# Mutating a minibinder against a nematode O-methyltransferase domain

The target is an O-methyltransferase domain-containing protein from Rhabditida.

Target sequence: MLGAPEVLQMGKNMIKLIKAKRILDIGTFTGASALAWAFASSPDSEILSMDISHGSLRITKKIFEKIPDIAKKINFKLGHALETLDTLIANGESGNWDFAFIDADKENYPNYYERCVQLLRSGGIILIDNALWNGKVVGENKDYATECIDKVNQLAYKDNRVDNILLTLGDDKHLINFDGIER

Starting binder sequence: MSEEDKRILAEFKKSLSSIPSSMKLPKKFLELLIDMAEEGEFEEEIDYVIATAKKLIYFAINN

Predicted structure:
Amino acid sequence: MLGAPEVLQMGKNMIKLIKAKRILDIGTFTGASALAWAFASSPDSEILSMDISHGSLRITKKIFEKIPDIAKKINFKLGHALETLDTLIANGESGNWDFAFIDADKENYPNYYERCVQLLRSGGIILIDNALWNGKVVGENKDYATECIDKVNQLAYKDNRVDNILLTLGDDKHLINFDGIER
Amino acid sequence: MSEEDKRILAEFKKSLSSIPSSMKLPKKFLELLIDMAEEGEFEEEIDYVIATAKKLIYFAINN
């Protein structure tokens, strides 16, 4: 599912507002989100974009040959995002990142959220795309992806490390979490 | 590339004139993406081209 165009514009504004320099991009796909973060951030910024597949990335990489100033800001890391995030934590990078975007496999959203809270500095932002399809889910049984999104929303609601806002953009809902000061 | 795809890319190309001067790098990326697609570079990925362009045009126009 492609996210709403407004999410990238919102992330741009947040990156500029908090002057984010170190950015976690969980879910690469075509590289559109990583590009947006690179366009929105200062020249000395870095974006770590994580995906198990680079199969859709050919378009962006071909164009990078012609605009190296943006290409140097983005590290497209092939692999399981949780392993990369756990490695960053193990390497002492907790509290050293500024902005995180989660737009990947919904089943892992709670796991990505927890690592992002640990990795982000106080005042950092976690933006979660397509966080919940609440007004459209009816019936007695939720699919597993919906259950995992409900779980991350409940985790964020109860988490005293963050202040959270649930926003509606079109038919989608997006969870925005501001990291607290308890690091 | 289909005639519909060509029409969509032409509409996107026209939209680039609405990108503000503060967004020169996104504009340059989009010009390259669209020009290369029109030349046939991304024929097998045209749906991804259109999806990427749409997101980045919105990003670049809406400051």

Every structure and binding effect described here is computed rather than measured.

1. Is P26→A expected to keep, gain or lose binding? The binder's proline, in its second helix, rests against target F39. The variant is likely to gain binding, and the mutation is carried forward. Alanine still touches F39, and although a few contacts disappear elsewhere, binder M23 now reaches target F39, binder F29 meets target I70, and binder K28 pairs with target D69. A smaller residue may let this helix settle more snugly.

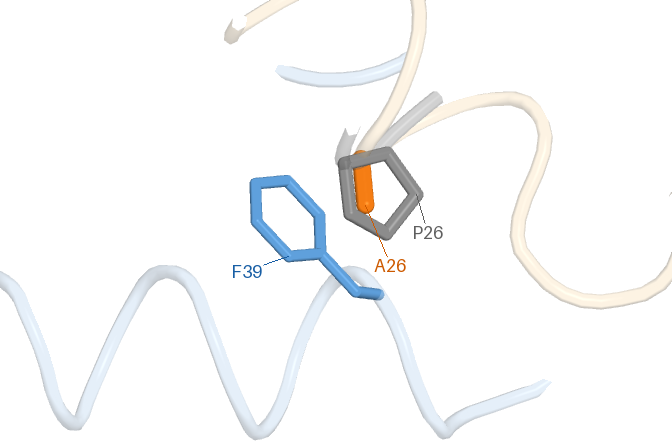
P26→A beside target F39, with the old side chain gray, the new one orange and target residues blue. In every panel, a dashed line is a polar contact in that particular model; only those that persist from model to model count as bonds in the text.

2. Would you keep or drop A26→D/E45→V? Binder A26 touches target F39, while E45, in a loop, forms a salt bridge with target R58 and touches I59. Drop it; predicted binding suffers badly. The binder adopts a different pose, with the aspartate pairing with target K12 and the valine against target T30. Either mutation could be responsible.

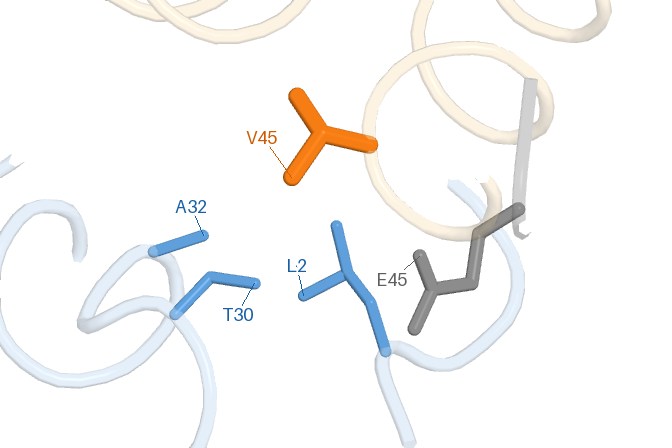
E45→V near target L2, T30 and A32, with the old binder laid onto the new pose.

3. Is E45→R, which reverses the charge facing target R58, favourable or unfavourable? Strongly unfavourable, by the prediction. The pose shifts, and the arginine lies against the target's F29 and hydrogen bonds to its S56. Replacing a salt bridge with two like charges probably pushes this loop away from R58.

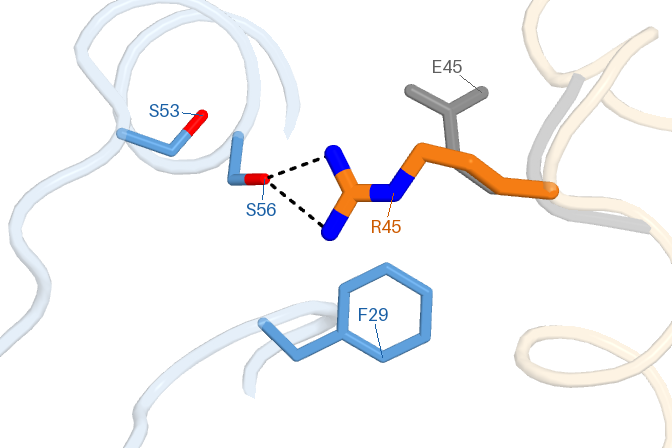
E45→R near target F29, S53 and S56, with the old binder overlaid on the new pose.

4. Which way does Y58→G shift affinity? This tyrosine, in the binder's third helix, leans on target P5. Downward; predicted affinity drops steeply. Glycine hardly reaches P5, and binder F59 loses its backbone hydrogen bond to target K12. The ring likely provides useful packing, and glycine may also loosen the helix.

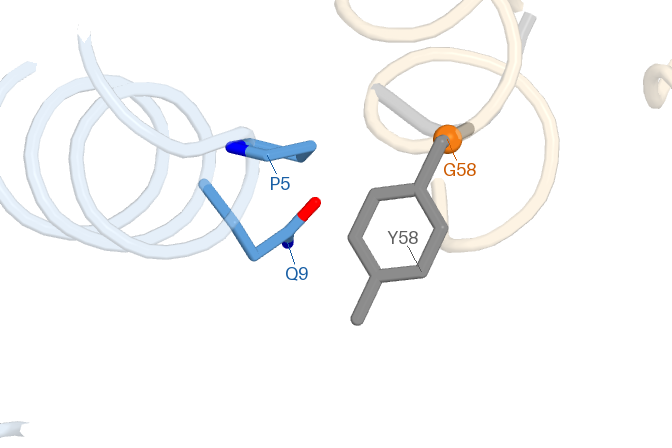
Y58→G with target P5 and Q9.

5. Can F29→H out-bind the best design so far? Binder F29 extends from the second helix into a largely hydrophobic patch of target L35, F39, T60, I63, F64, I67 and I70. No, it is predicted to fall far short. No reliable binding arrangement emerges, plausibly because the smaller, more polar histidine is a poor match for such oily surroundings.

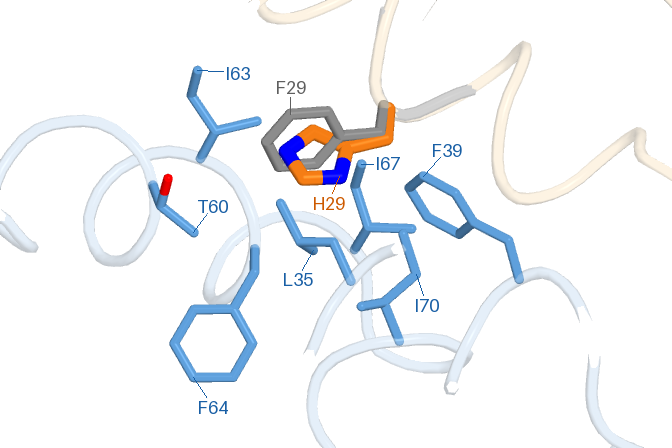
F29→H, laid onto the earlier pose, among target L35, F39, T60, I63, F64, I67 and I70.

6. Does E41→V reduce affinity? The glutamate sits in a binder loop and forms a salt bridge with target K62. Yes, computed affinity falls sharply. The binder's placement becomes uncertain. Valine cannot pair with lysine, which suggests that this charge helps hold the loop against the target.

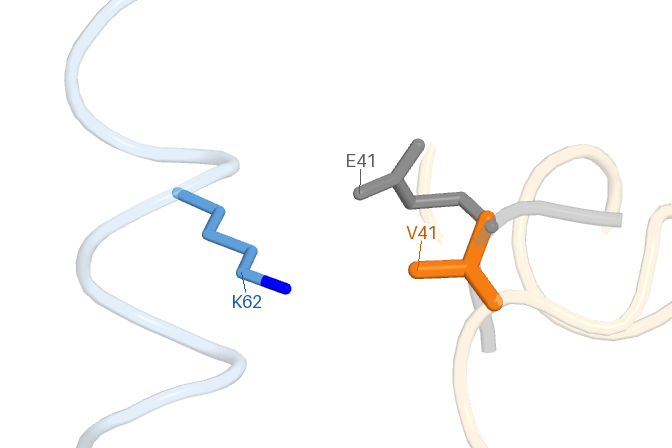
E41→V next to target K62.

7. Should we expect K28→R to keep, gain or lose binding? The lysine, on the binder's second helix, touches target I67 and pairs with target D69. It is likely to lose binding. Arginine makes the same contacts, so they do not explain the loss.

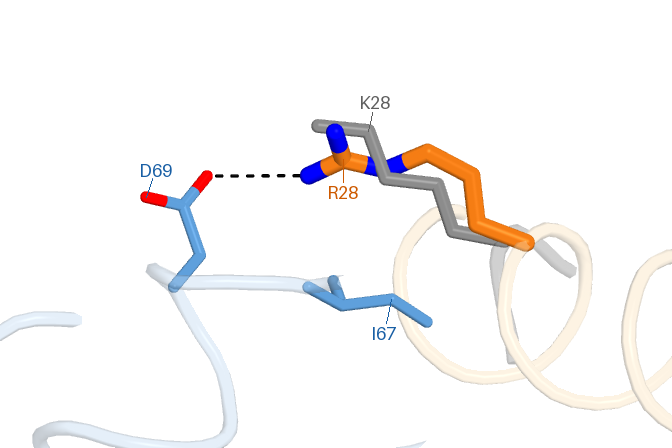
K28→R alongside target I67 and D69.

8. Is A26→Y/F29→Q one to keep or to drop? Binder A26 touches target F39, and binder F29 fills the adjoining hydrophobic patch. Drop it; modelled binding is much weaker. The variant has no dependable pose. Polar glutamine probably suits the patch poorly and tyrosine may crowd F39, but their effects cannot be separated here.

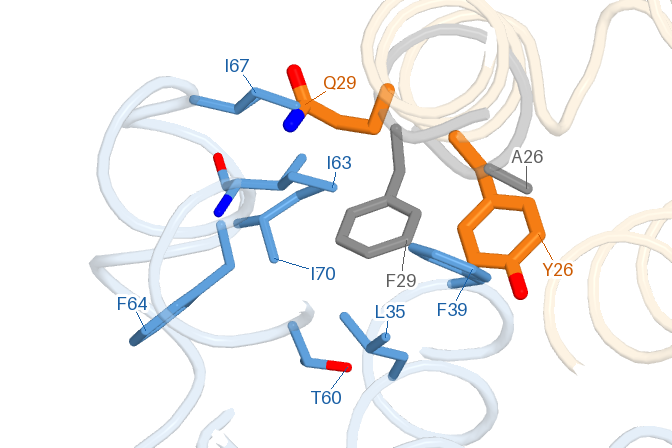
A26→Y/F29→Q, placed on the earlier pose, with target residues including L35, F39, I63 and I70.

9. Does Y58→E, replacing the binder's ring on target P5 with a negative charge, work for or against binding? Heavily against, in the prediction. The binder can no longer be placed with confidence. As with glycine, the likely cost is the loss of a broad surface against the proline.

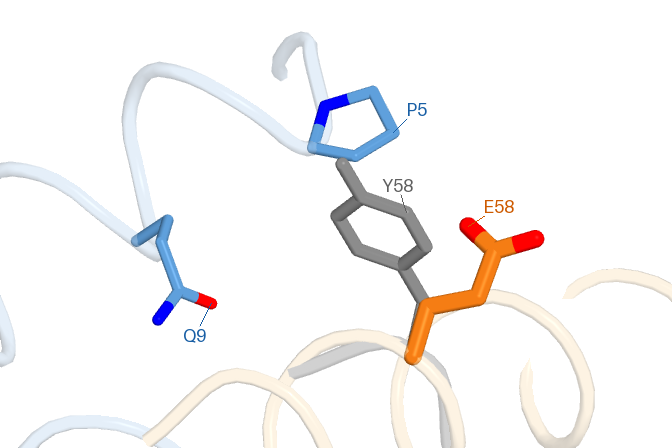
Y58→E, overlaid on the earlier pose, near target P5 and Q9.

10. In which direction does M36→Q/K55→L move affinity? Binder M36, in the second helix, touches target K66; binder K55, in the third, touches target L8 and hydrogen bonds to the backbone of target G3. Upward; affinity likely rises, and both mutations stay. Glutamine now rests on target I63, and leucine meets target M1, P5 and L8. Leucine seems a natural partner for that nonpolar stretch, though neither mutation is tested alone.

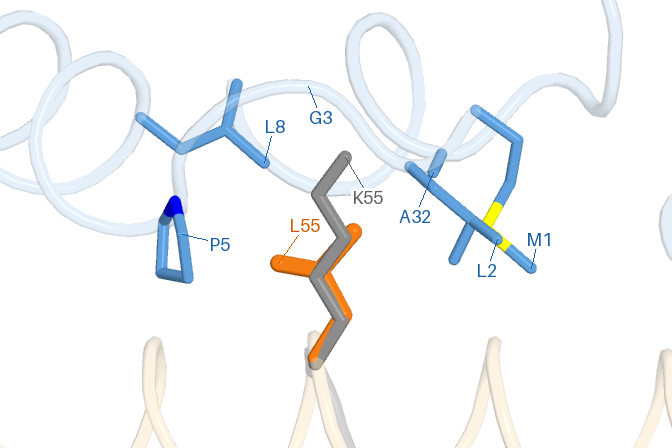
K55→L among target M1, L2, G3, P5, L8 and A32.

11. Can Y48→M beat the best design so far? This tyrosine in the binder's third helix touches target T30 and I59, and hydrogen bonds to target T60 and the backbone of T30. Yes, it is predicted to bind better, and it is carried forward. Methionine keeps the packing without the hydrogen bonds, while binder F42 gains contact with target R58. A flexible side chain may fit well enough to outweigh those bonds.

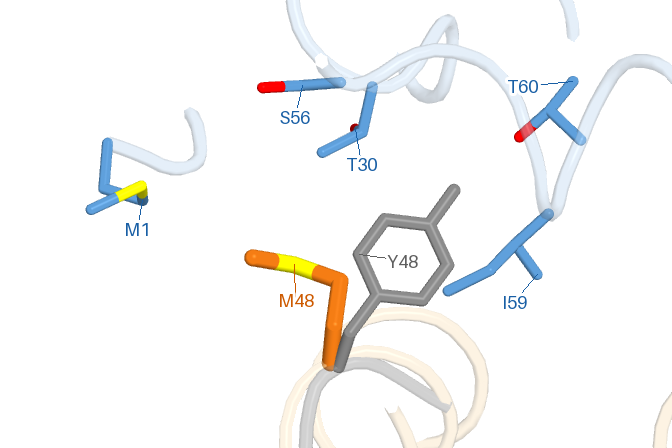
Y48→M with target M1, T30, S56, I59 and T60.

12. Does L32→F weaken binding? The leucine, on the binder's second helix, lies against target I63, K66 and I67. Yes, expected affinity is far lower. No convincing pose is found. Both residues are hydrophobic, so the trouble is probably the size and shape of the rigid ring.

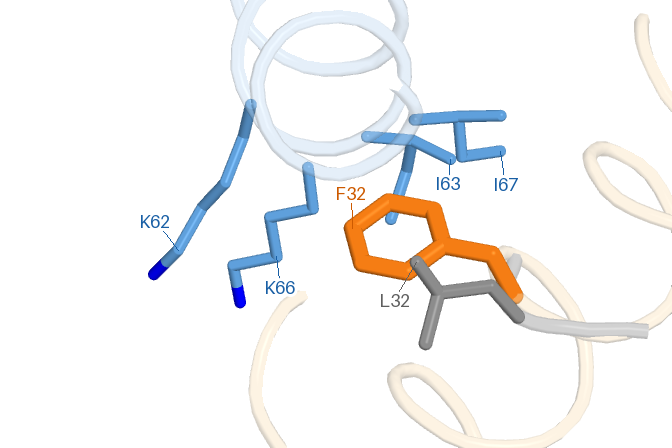
L32→F, set on the earlier pose, beside target K62, I63, K66 and I67.

13. Will A26→T, enlarging the binder residue against target F39, preserve, improve or weaken binding? It is likely to weaken it greatly. Threonine still touches F39, but among other changes binder M23 loses that ring and binder N62 loses its backbone hydrogen bond to target K12. The branched side chain may disturb a close fit.

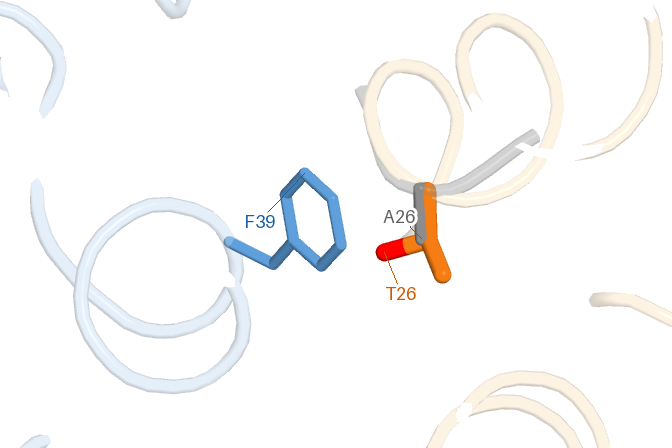
A26→T against target F39.

14. Would you keep A26→L, which offers target F39 a larger hydrophobic partner than alanine? Drop it; predicted binding suffers greatly. Leucine touches F39 and some contacts appear elsewhere, but binder F29 loses target F39 and I70, and binder L32 loses target K66. The extra bulk seems to prop the helix away from the patch.

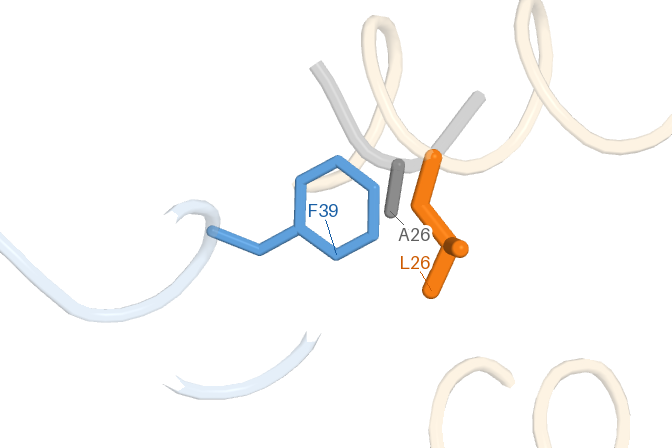
A26→L against target F39.

15. Is L25→R favourable for binding? The leucine, early in the binder's second helix, touches target F39 and I70. No, it is computed to be very unfavourable. Arginine retains both and adds a salt bridge with target D69, yet binder F29 loses I70 and binder L56 loses F39. The new charge pair apparently cannot repay the disturbed hydrophobic packing.

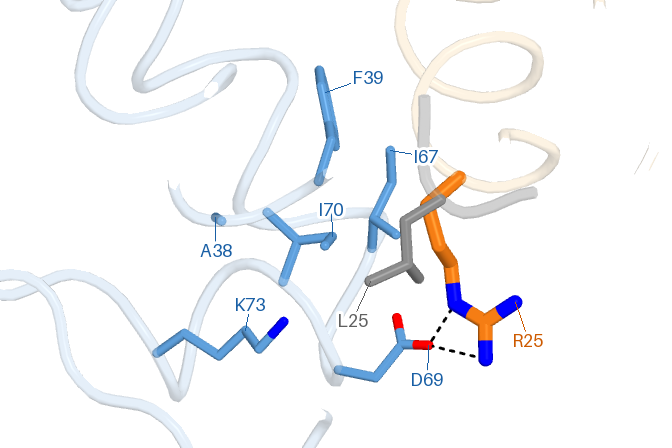
L25→R amid target A38, F39, I67, D69, I70 and K73.

16. Where does A60→E send affinity? This alanine in the binder's third helix only grazes target K12. Downward; predicted affinity drops a long way. A salt bridge with K12 might seem within reach, but no trustworthy pose results. The old contact explains little; perhaps glutamate is too large or too polar so near target F39.

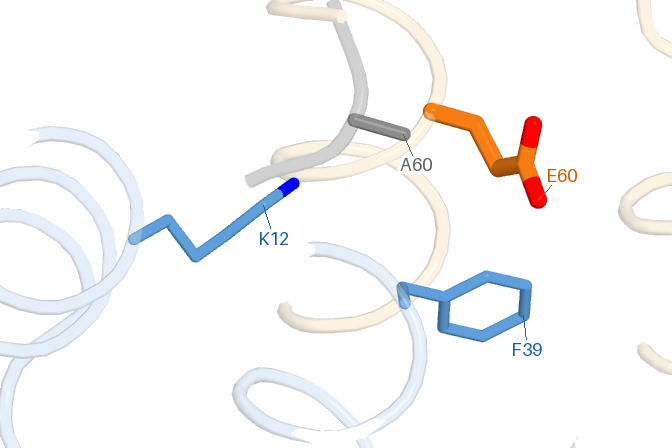
A60→E near target K12 and F39.

17. Can L33→V/Y58→V bind more tightly than the best design so far? Binder L33, in the second helix, touches target I63, and binder Y58 touches target P5. No, the prediction puts it far behind. Its position on the target is unclear. The shorter valines may fail to reach their partners, and valine is less comfortable in helices, but neither mutation can be singled out.

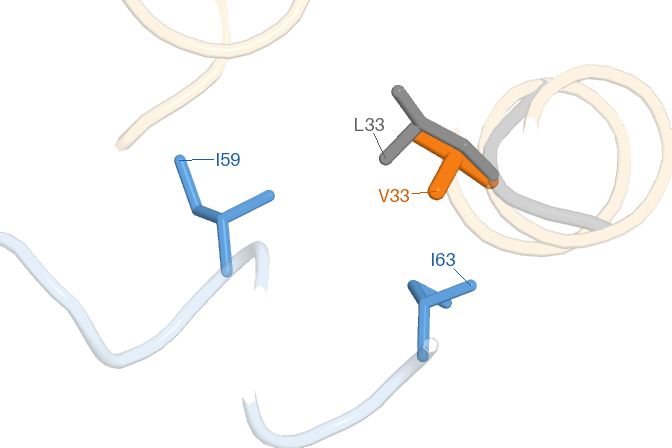
L33→V, laid onto the earlier pose, with target I59 and I63.

The best design overall comes from step 11 and carries P26→A/M36→Q/Y48→M/K55→L. It is predicted to bind far better than the starting design, with a confidently modelled interface.

Final binder sequence: MSEEDKRILAEFKKSLSSIPSSMKLAKKFLELLIDQAEEGEFEEEIDMVIATAKLLIYFAINN

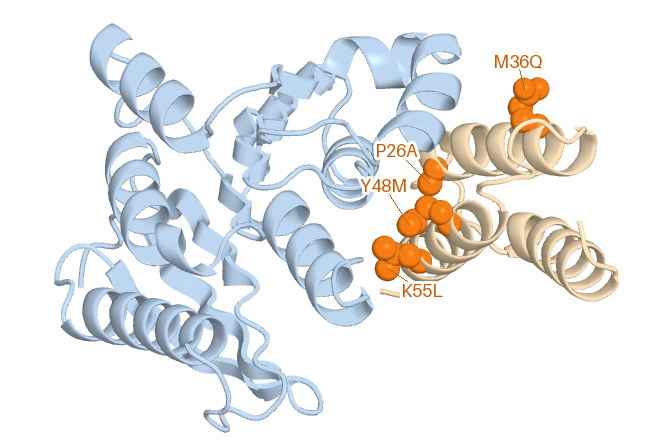
The final complex, with the target pale blue, the binder pale orange and side chains that differ from the start as orange spheres.

So what does this target want? The predictions favour closely fitted hydrophobic side chains over the target's F39, I63, I67 and I70. Binder F29 sits at the centre, surrounded by L25, L32 and L33, while M23, L56 and F59 also cover target F39. Size matters as well as oiliness: alanine does best of the residues tried at binder position 26, and leucine beats phenylalanine at 32.

Beyond that patch, the predictions favour acidic residues at binder positions 41 and 45, facing target R58 and K62, and lysine over arginine at 28, facing target D69. Along the binder's third helix, they favour methionine at 48 against target T30 and I59, tyrosine at 58 against target P5, and alanine over glutamate at 60. Leucine at 55 and glutamine at 36 are supported only as a pair.

The changes to avoid are polar or charged replacements at binder positions 25 and 29, added bulk at 26 or 32, loss of the loop's negative charges, and removal of the ring at 58. A new salt bridge is no guarantee of better predicted binding, especially when the packing around it suffers.